Client: Which surface of the Clostridium sporulation protein Cse60 does this 91-residue minibinder cover?

Target: MQQIEMNFVIFDEDSVQKGFDEFKVLVESELEIFHDKAIITFYTDDIYITKEFSNYVIALSAAGA

Starting binder: SSKAMRKLLKTVKLFAKVVKRKLETEPPSKIRKIFAEAQEIAQMMQDVANYMKENGPDEEAVKKLIEKLKGFELFDDDDVAELEAIENSDQ

In silico complex, binder last:
């Protein structure tokens, strides 16, 4: 199990949601939304999944800039 | 919102603009480094946001964050000048 926290001050919630929707097709995963952050859980042994997810969300957020 | 939080938000906005520009303009060989630094910077900004949520606004914490950001290759000289402007703003 791999997990990442993404703070909405830094990451746009819509970008996080879009990234999750695309990654959940590839890997069993869960998204929890709080008022100030998202927590994403990936049910995989791939230790690099959270870095790949972060890269994708950063790219989405930058495209909206 | 507090002055500290406004400075943090301006820093986040500049960060996003810089990442966009770098991803659009840099050769493919640089992309991995851009993301590596972007991930590190994003974590530093999240840590400051979380710190201020727990402890209240803290302009010194934001100032120290901005000083550390100036050391990343991601930011060109013009970007560093914008970081200094945010750091020294009264707004």
């Amino acid at each position: 199990m791999q997990q990442i926290e993404m703070n909405f001050v830094i990451f746009d919630e819509d970008s996080v949601q879009k990234g999750f929707d695309e990654f959940k097709v590839l890997v069993e995963s869960e998204l929890e939304i709080f008022h100030d952050k998202a927590i994403i859980t990936f049910y995989t042994d791939d230790i690099y999944i959270t870095k790949e997810f972060s890269n994708y969300v950063i790219a989405l957020s930058a495209a909206g800039a | 919102s507090s002055k500290a939080m406004r400075k943090l938000l301006k820093t986040v906005k500049l960060f996003a603009k810089v990442v966009k520009r770098k991803l659009e303009t840099e050769p493919p060989s640089k992309i991995r480094k851009i993301f590596a630094e972007a991930q590190e910077i994003a974590q530093m900004m999240q840590d400051v946001a979380n710190y201020m949520k727990e402890n209240g606004p803290d302009e010194e914490a934001v100032k120290k964050l901005i000083e550390k950001l100036k050391g990343f290759e991601l930011f060109d000289d013009d970007d560093v000048a914008e970081l200094e402007a945010i750091e020294n703003s009264d707004q």

Consultant: Its first two helices cover a target helix, from Lys51 to Ala63, and a neighboring strand and loop bearing Asn7, Val9, Ile10 and Phe11. All structures and binding changes here are computed predictions, not experimental observations.

Client: What comes of the binder mutations Val19Ile and Met45Leu?

Consultant: Val19 in helix 1 touches target Ala62, and Met45 in helix 2 touches target Ile10. Predicted affinity falls relative to the parent, meaning the best design so far. Both replacements keep their partners, so the contacts don't explain the loss.

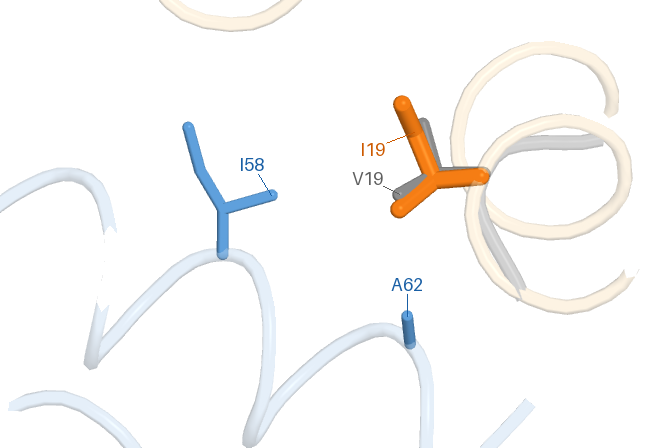
Val19Ile beside target Ile58 and Ala62, with the old side chain gray, the new one orange and target residues blue. Here and below, any dashes link polar atoms that lie close in one sampled model; the text goes by what most predictions agree on, which may be fewer bonds.

Client: And Lys20Ile with Asn50His?

Consultant: Lys20 in helix 1 lies against target Ala62 and Ala65, hydrogen bonding to the latter's backbone, while Asn50 in helix 2 bonds to target Asn7. Predicted binding is greatly reduced. No reliable pose emerges; lost hydrogen bonds may contribute, but neither mutation can be singled out.

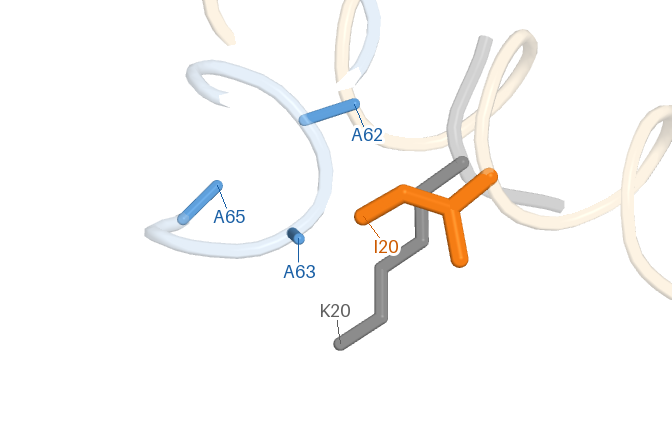
Lys20Ile with target Ala62, Ala63 and Ala65.

Client: What about Ala42Phe and Gln46Tyr in helix 2?

Consultant: Ala42 meets target Phe11. Gln46 touches target Asn7, Ile10 and Phe11 and bonds to Asn7's backbone. The pair is computed to be strongly unfavorable. The binder cannot be placed with confidence, perhaps because two added rings crowd this patch.

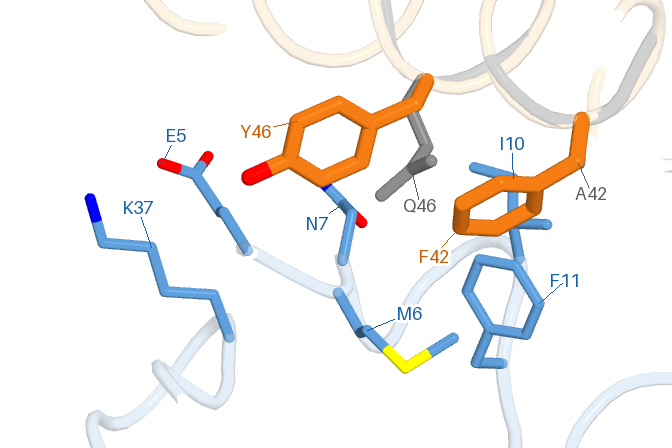
Ala42Phe and Gln46Tyr laid onto the parent's pose, near target Asn7, Ile10 and Phe11.

Client: How does Glu87Lys fare?

Consultant: Glu87 in helix 4 has no lasting target contact. Predicted binding is essentially unchanged. Lysine finds no partner either, so the charge reversal is probably too remote to matter.

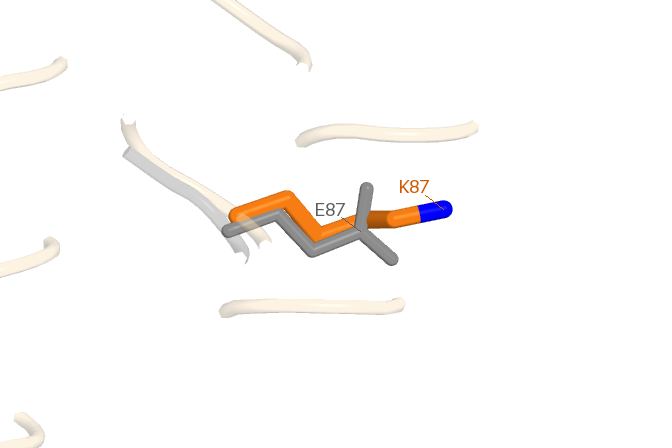
Glu87Lys, with no target residue close enough to draw.

Client: And Met45Leu alone?

Consultant: Met45 rests on target Ile10, and with leucine there predicted affinity falls. Leucine still reaches Ile10, but binder Phe35 loses target Ile58, suggesting that the branched side chain shifts how helix 2 sits in this parent.

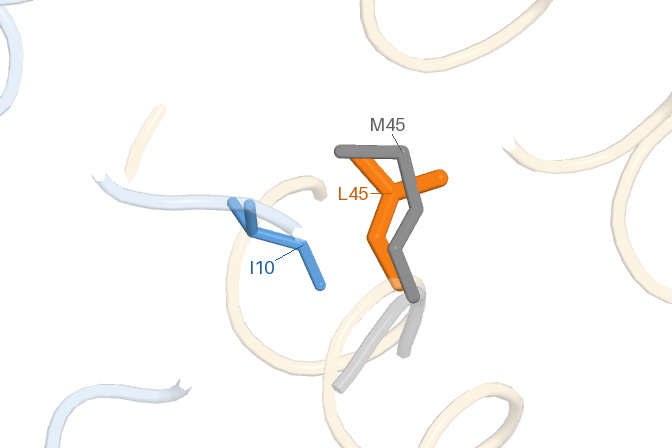
Met45Leu beside target Ile10.

Client: What does Ala16Leu do?

Consultant: Ala16 in helix 1 only grazes target Ala62 and Ala65. Predicted affinity rises sharply, and this design becomes the parent. Leu16 settles against target Ser61 and Ala62, and binder Gln39 gains contact with target Ile58. The larger nonpolar side chain likely fills space that alanine leaves empty.

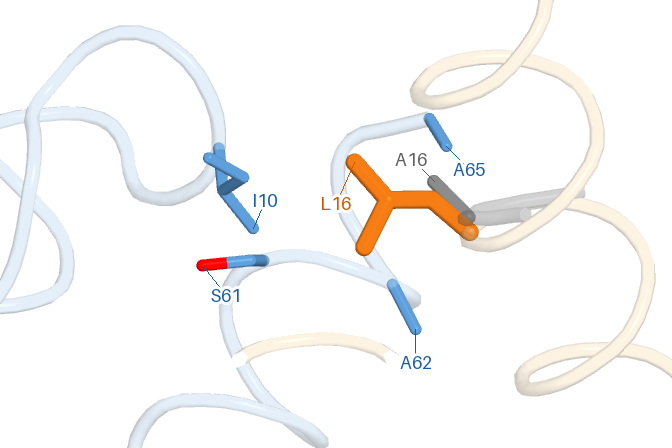
Ala16Leu among target Ile10, Ser61, Ala62 and Ala65.

Client: What about Met45Leu on this parent?

Consultant: Met45 again touches target Ile10. Predicted binding is about the same, so methionine stays. Leucine keeps that contact, and binder Val12 picks up target Val9. The cost of this mutation apparently depends on the surrounding interface.

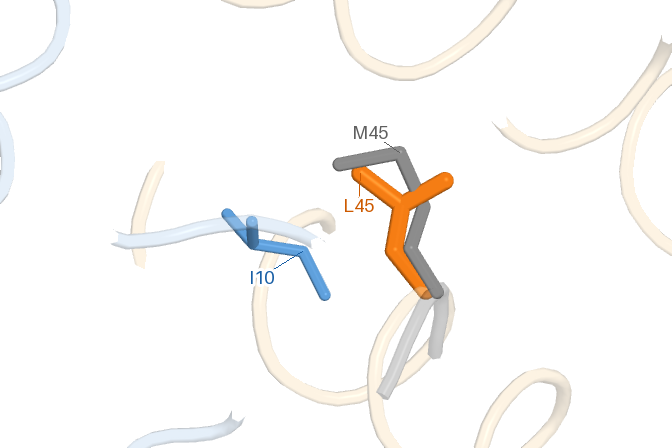
Met45Leu with target Ile10.

Client: And Lys17Phe with Lys20Ile?

Consultant: In helix 1, Lys17 brushes target Ala65 and Lys20 rests on target Ala62. Predicted affinity falls steeply. Phe17 has no steady partner, while Ile20 touches target Ala62 and Ala63. Binder Leu23 loses target Ala59, and binder Gln39 loses target Ile58. The pair may unsettle the packing, though the blame cannot be divided.

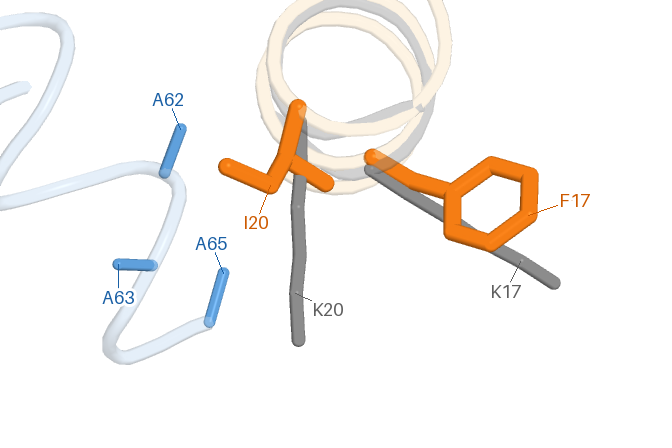
Lys17Phe and Lys20Ile with target Ala62, Ala63 and Ala65.

Client: How about Met45Leu with Val48Ala?

Consultant: Met45 contacts target Ile10, whereas Val48, a turn along helix 2, makes no regular target contact. The pair is computed to be roughly neutral and is not kept. Leu45 holds Ile10 and Ala48 stays uninvolved, which likely explains why little changes.

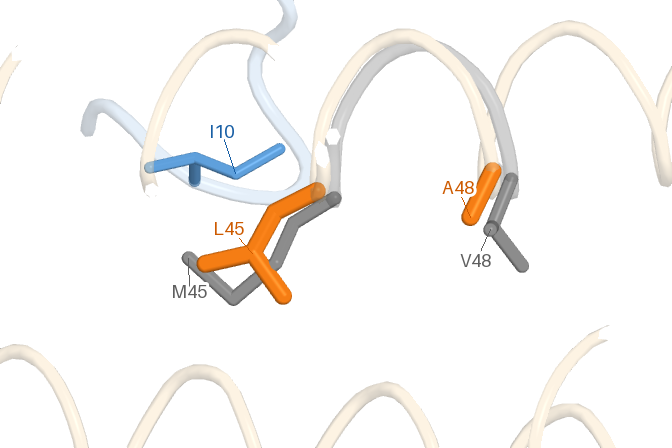
Met45Leu and Val48Ala with target Ile10.

Client: What happens with Gln39Asp and Lys53Ser in helix 2?

Consultant: Gln39 hydrogen bonds to the target's Asn55 and Lys51 backbone, and touches its Ser54 and Ile58. Lys53 forms a salt bridge with target Asp36. Predicted binding is about unchanged, and the parent stays. Asp39 makes a salt bridge to Lys51 and a hydrogen bond to Ser54, while Ser53 has no stable contact. The new polar interactions may offset those lost.

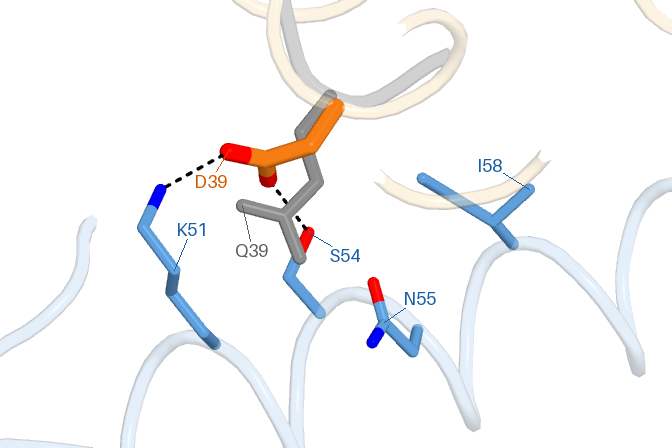
Gln39Asp among target Lys51, Ser54, Asn55 and Ile58.

Client: And Leu16Glu with Val19Ile?

Consultant: Both original residues touch target Ala62, and Leu16 also meets target Ser61. Predicted binding is reduced. Glu16 only skims target Ile10, Ser61, Ala62 and Ala65, Ile19 keeps Ala62, and binder Gln39 loses target Ile58. A carboxylate probably suits this mostly nonpolar site poorly, although Val19Ile may contribute.

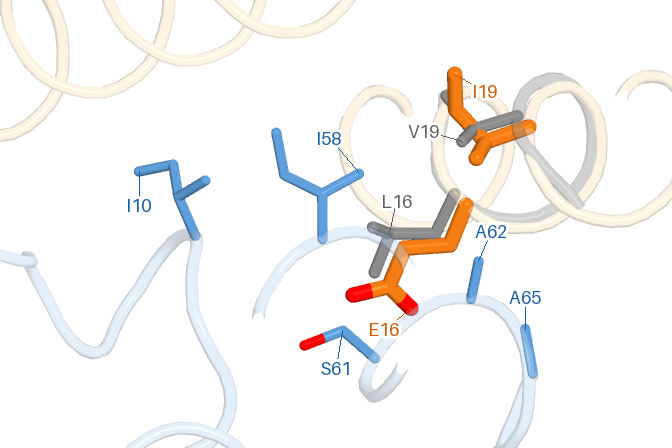
Leu16Glu and Val19Ile near target Ile10, Ile58, Ser61, Ala62 and Ala65.

Client: What does Lys53Asn do?

Consultant: Lys53 pairs with target Asp36. Predicted affinity holds about level, leaving the parent in place. Asn53 hardly reaches target Asn7 and Asp36, while binder Val12 gains target Val9. The salt bridge seems to add little, as is common when water competes for the charges.

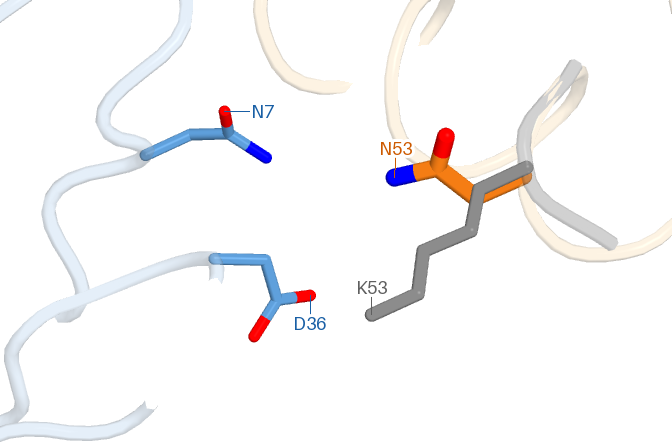
Lys53Asn with target Asn7 and Asp36.

Client: And Ile31Leu?

Consultant: Ile31 in helix 2 has no persistent target contact. The mutation is computed to be about neutral and is not carried forward. Leucine also stays off the target, presumably leaving the interface undisturbed.

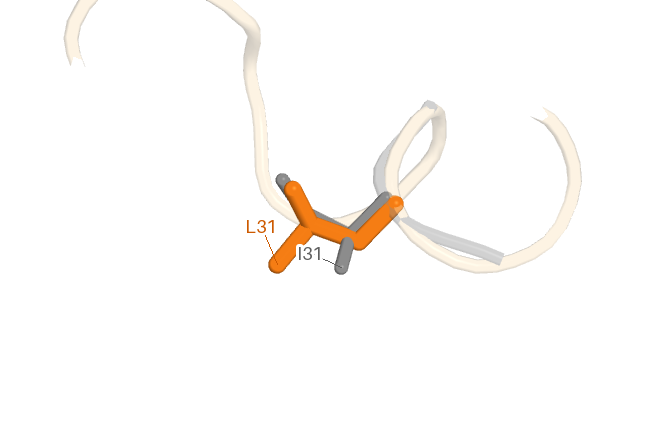
Ile31Leu, with no target residue near enough to show.

Client: How do Leu16Trp and Lys53Ser fare?

Consultant: Leu16 lies against target Ser61 and Ala62, and Lys53 pairs with target Asp36. Predicted binding is improved, and both mutations enter the parent. Trp16 keeps leucine's partners, adds target Phe11 and Ile58, and hydrogen bonds to the backbone of target Ile10. Ser53 gives up the salt bridge, binder Lys20 gains target Ala65, and binder Leu23 loses target Ala59. The broad indole ring plausibly helps by spanning the target's loop and helix, though no design isolates it.

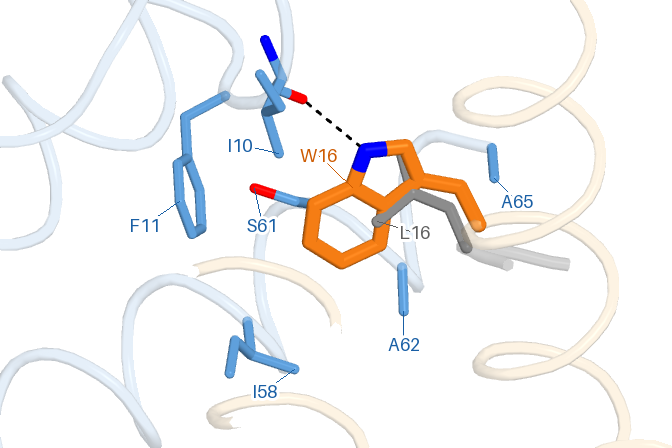
Leu16Trp among target Ile10, Phe11, Ile58, Ser61 and Ala62.

Client: What about Leu8Ala with Leu23Lys?

Consultant: In helix 1, Leu8 covers target Val9 and Leu23 just brushes target Ala62. Predicted affinity falls a long way. Ala8 loses Val9, and Lys23 only grazes target Ala59, Ala62 and Ala63. Lost nonpolar contact, a charge beside those alanines, or both could be responsible.

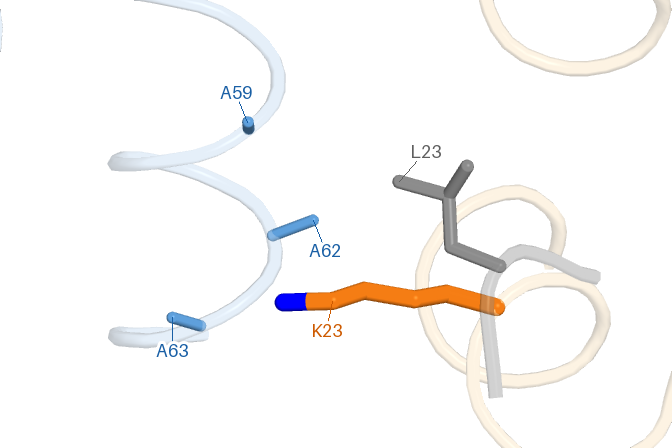
Lys23 in place of Leu23, near target Ala59, Ala62 and Ala63.

Client: And Lys17Leu with Met45Ala?

Consultant: Lys17 lightly touches target Ala65, and Met45 sits on target Ile10. Predicted binding is effectively unchanged, so neither mutation is kept. Leu17 rests against Ala65, and even Ala45 reaches Ile10. Either methionine's length is dispensable in this parent or Leu17 compensates.

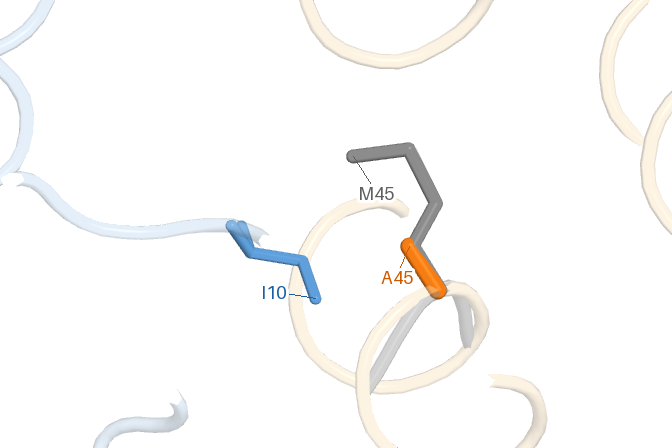
Met45Ala beside target Ile10.

Client: What comes of Trp16Lys with Met45Leu?

Consultant: Trp16 touches target Phe11, Ile58, Ser61 and Ala62 and bonds to the backbone of target Ile10, the residue Met45 contacts. The pair is computed to be unfavorable. Lys16 keeps the hydrogen bond and touches target Ser61, Ala62 and Ala65, but misses Phe11 and Ile58; Leu45 retains Ile10. Binder Leu8 loses target Val9 and binder Lys20 loses target Ala65, though binder Leu23 regains target Ala59. The hydrogen bond probably cannot make up for the ring's packing, but Met45Leu may share the cost.

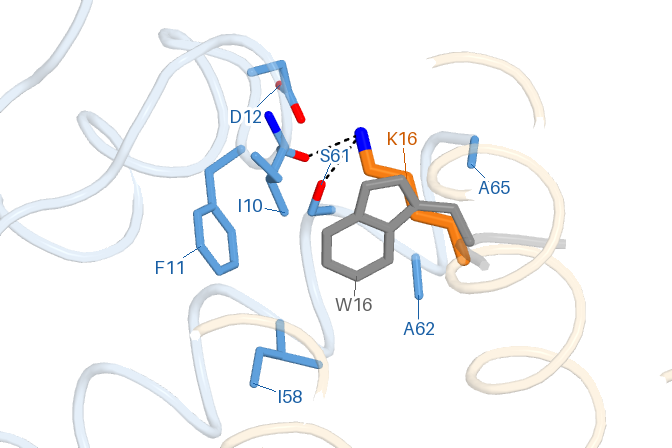
Trp16Lys among target Ile10, Phe11, Ile58, Ser61, Ala62 and Ala65.

Client: Which design is best overall?

Consultant: The one carrying Ala16Trp and Lys53Ser. Its predicted binding is greatly improved over the start, and its interface is modelled with confidence.

Final binder: SSKAMRKLLKTVKLFWKVVKRKLETEPPSKIRKIFAEAQEIAQMMQDVANYMSENGPDEEAVKKLIEKLKGFELFDDDDVAELEAIENSDQ

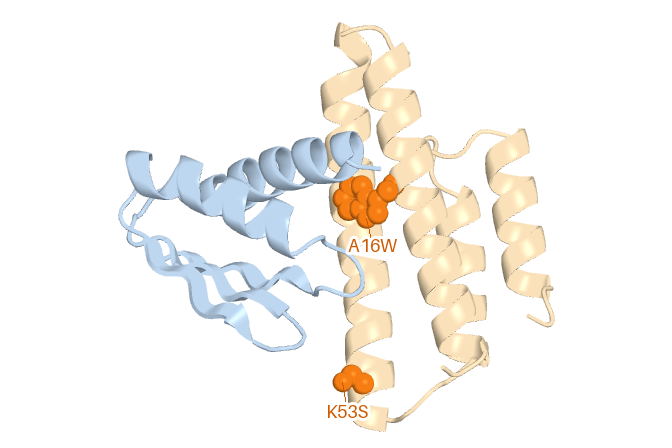
The final complex, with the target pale blue, the binder pale orange and side chains that differ from the start as orange spheres.

Client: So what does this target want from a binder?

Consultant: The predictions favor a large, mostly nonpolar side chain at binder position 16: leucine against the target helix or, in the best design, tryptophan reaching both helix and loop. Around it, nonpolar binder residues cover the target: Leu8 and Ala49 on Val9, Val12 and Met45 on Ile10, Ala42 on Phe11, Val19 on Ala62, and Phe35 and Ala38 on Ile58. Binder Lys20, Gln39, Gln46 and Asn50 supply hydrogen bonds.

Position 53 needs no salt bridge in these models, 39 accepts aspartate alongside Ser53, and 45 tolerates other nonpolar residues in some designs with a larger residue at 16. The predictions disfavor designs with a charge at 16, isoleucine at 19 or 20, aromatic rings at both 42 and 46, or Ala8 with Lys23, though each of those warnings rests on paired mutations.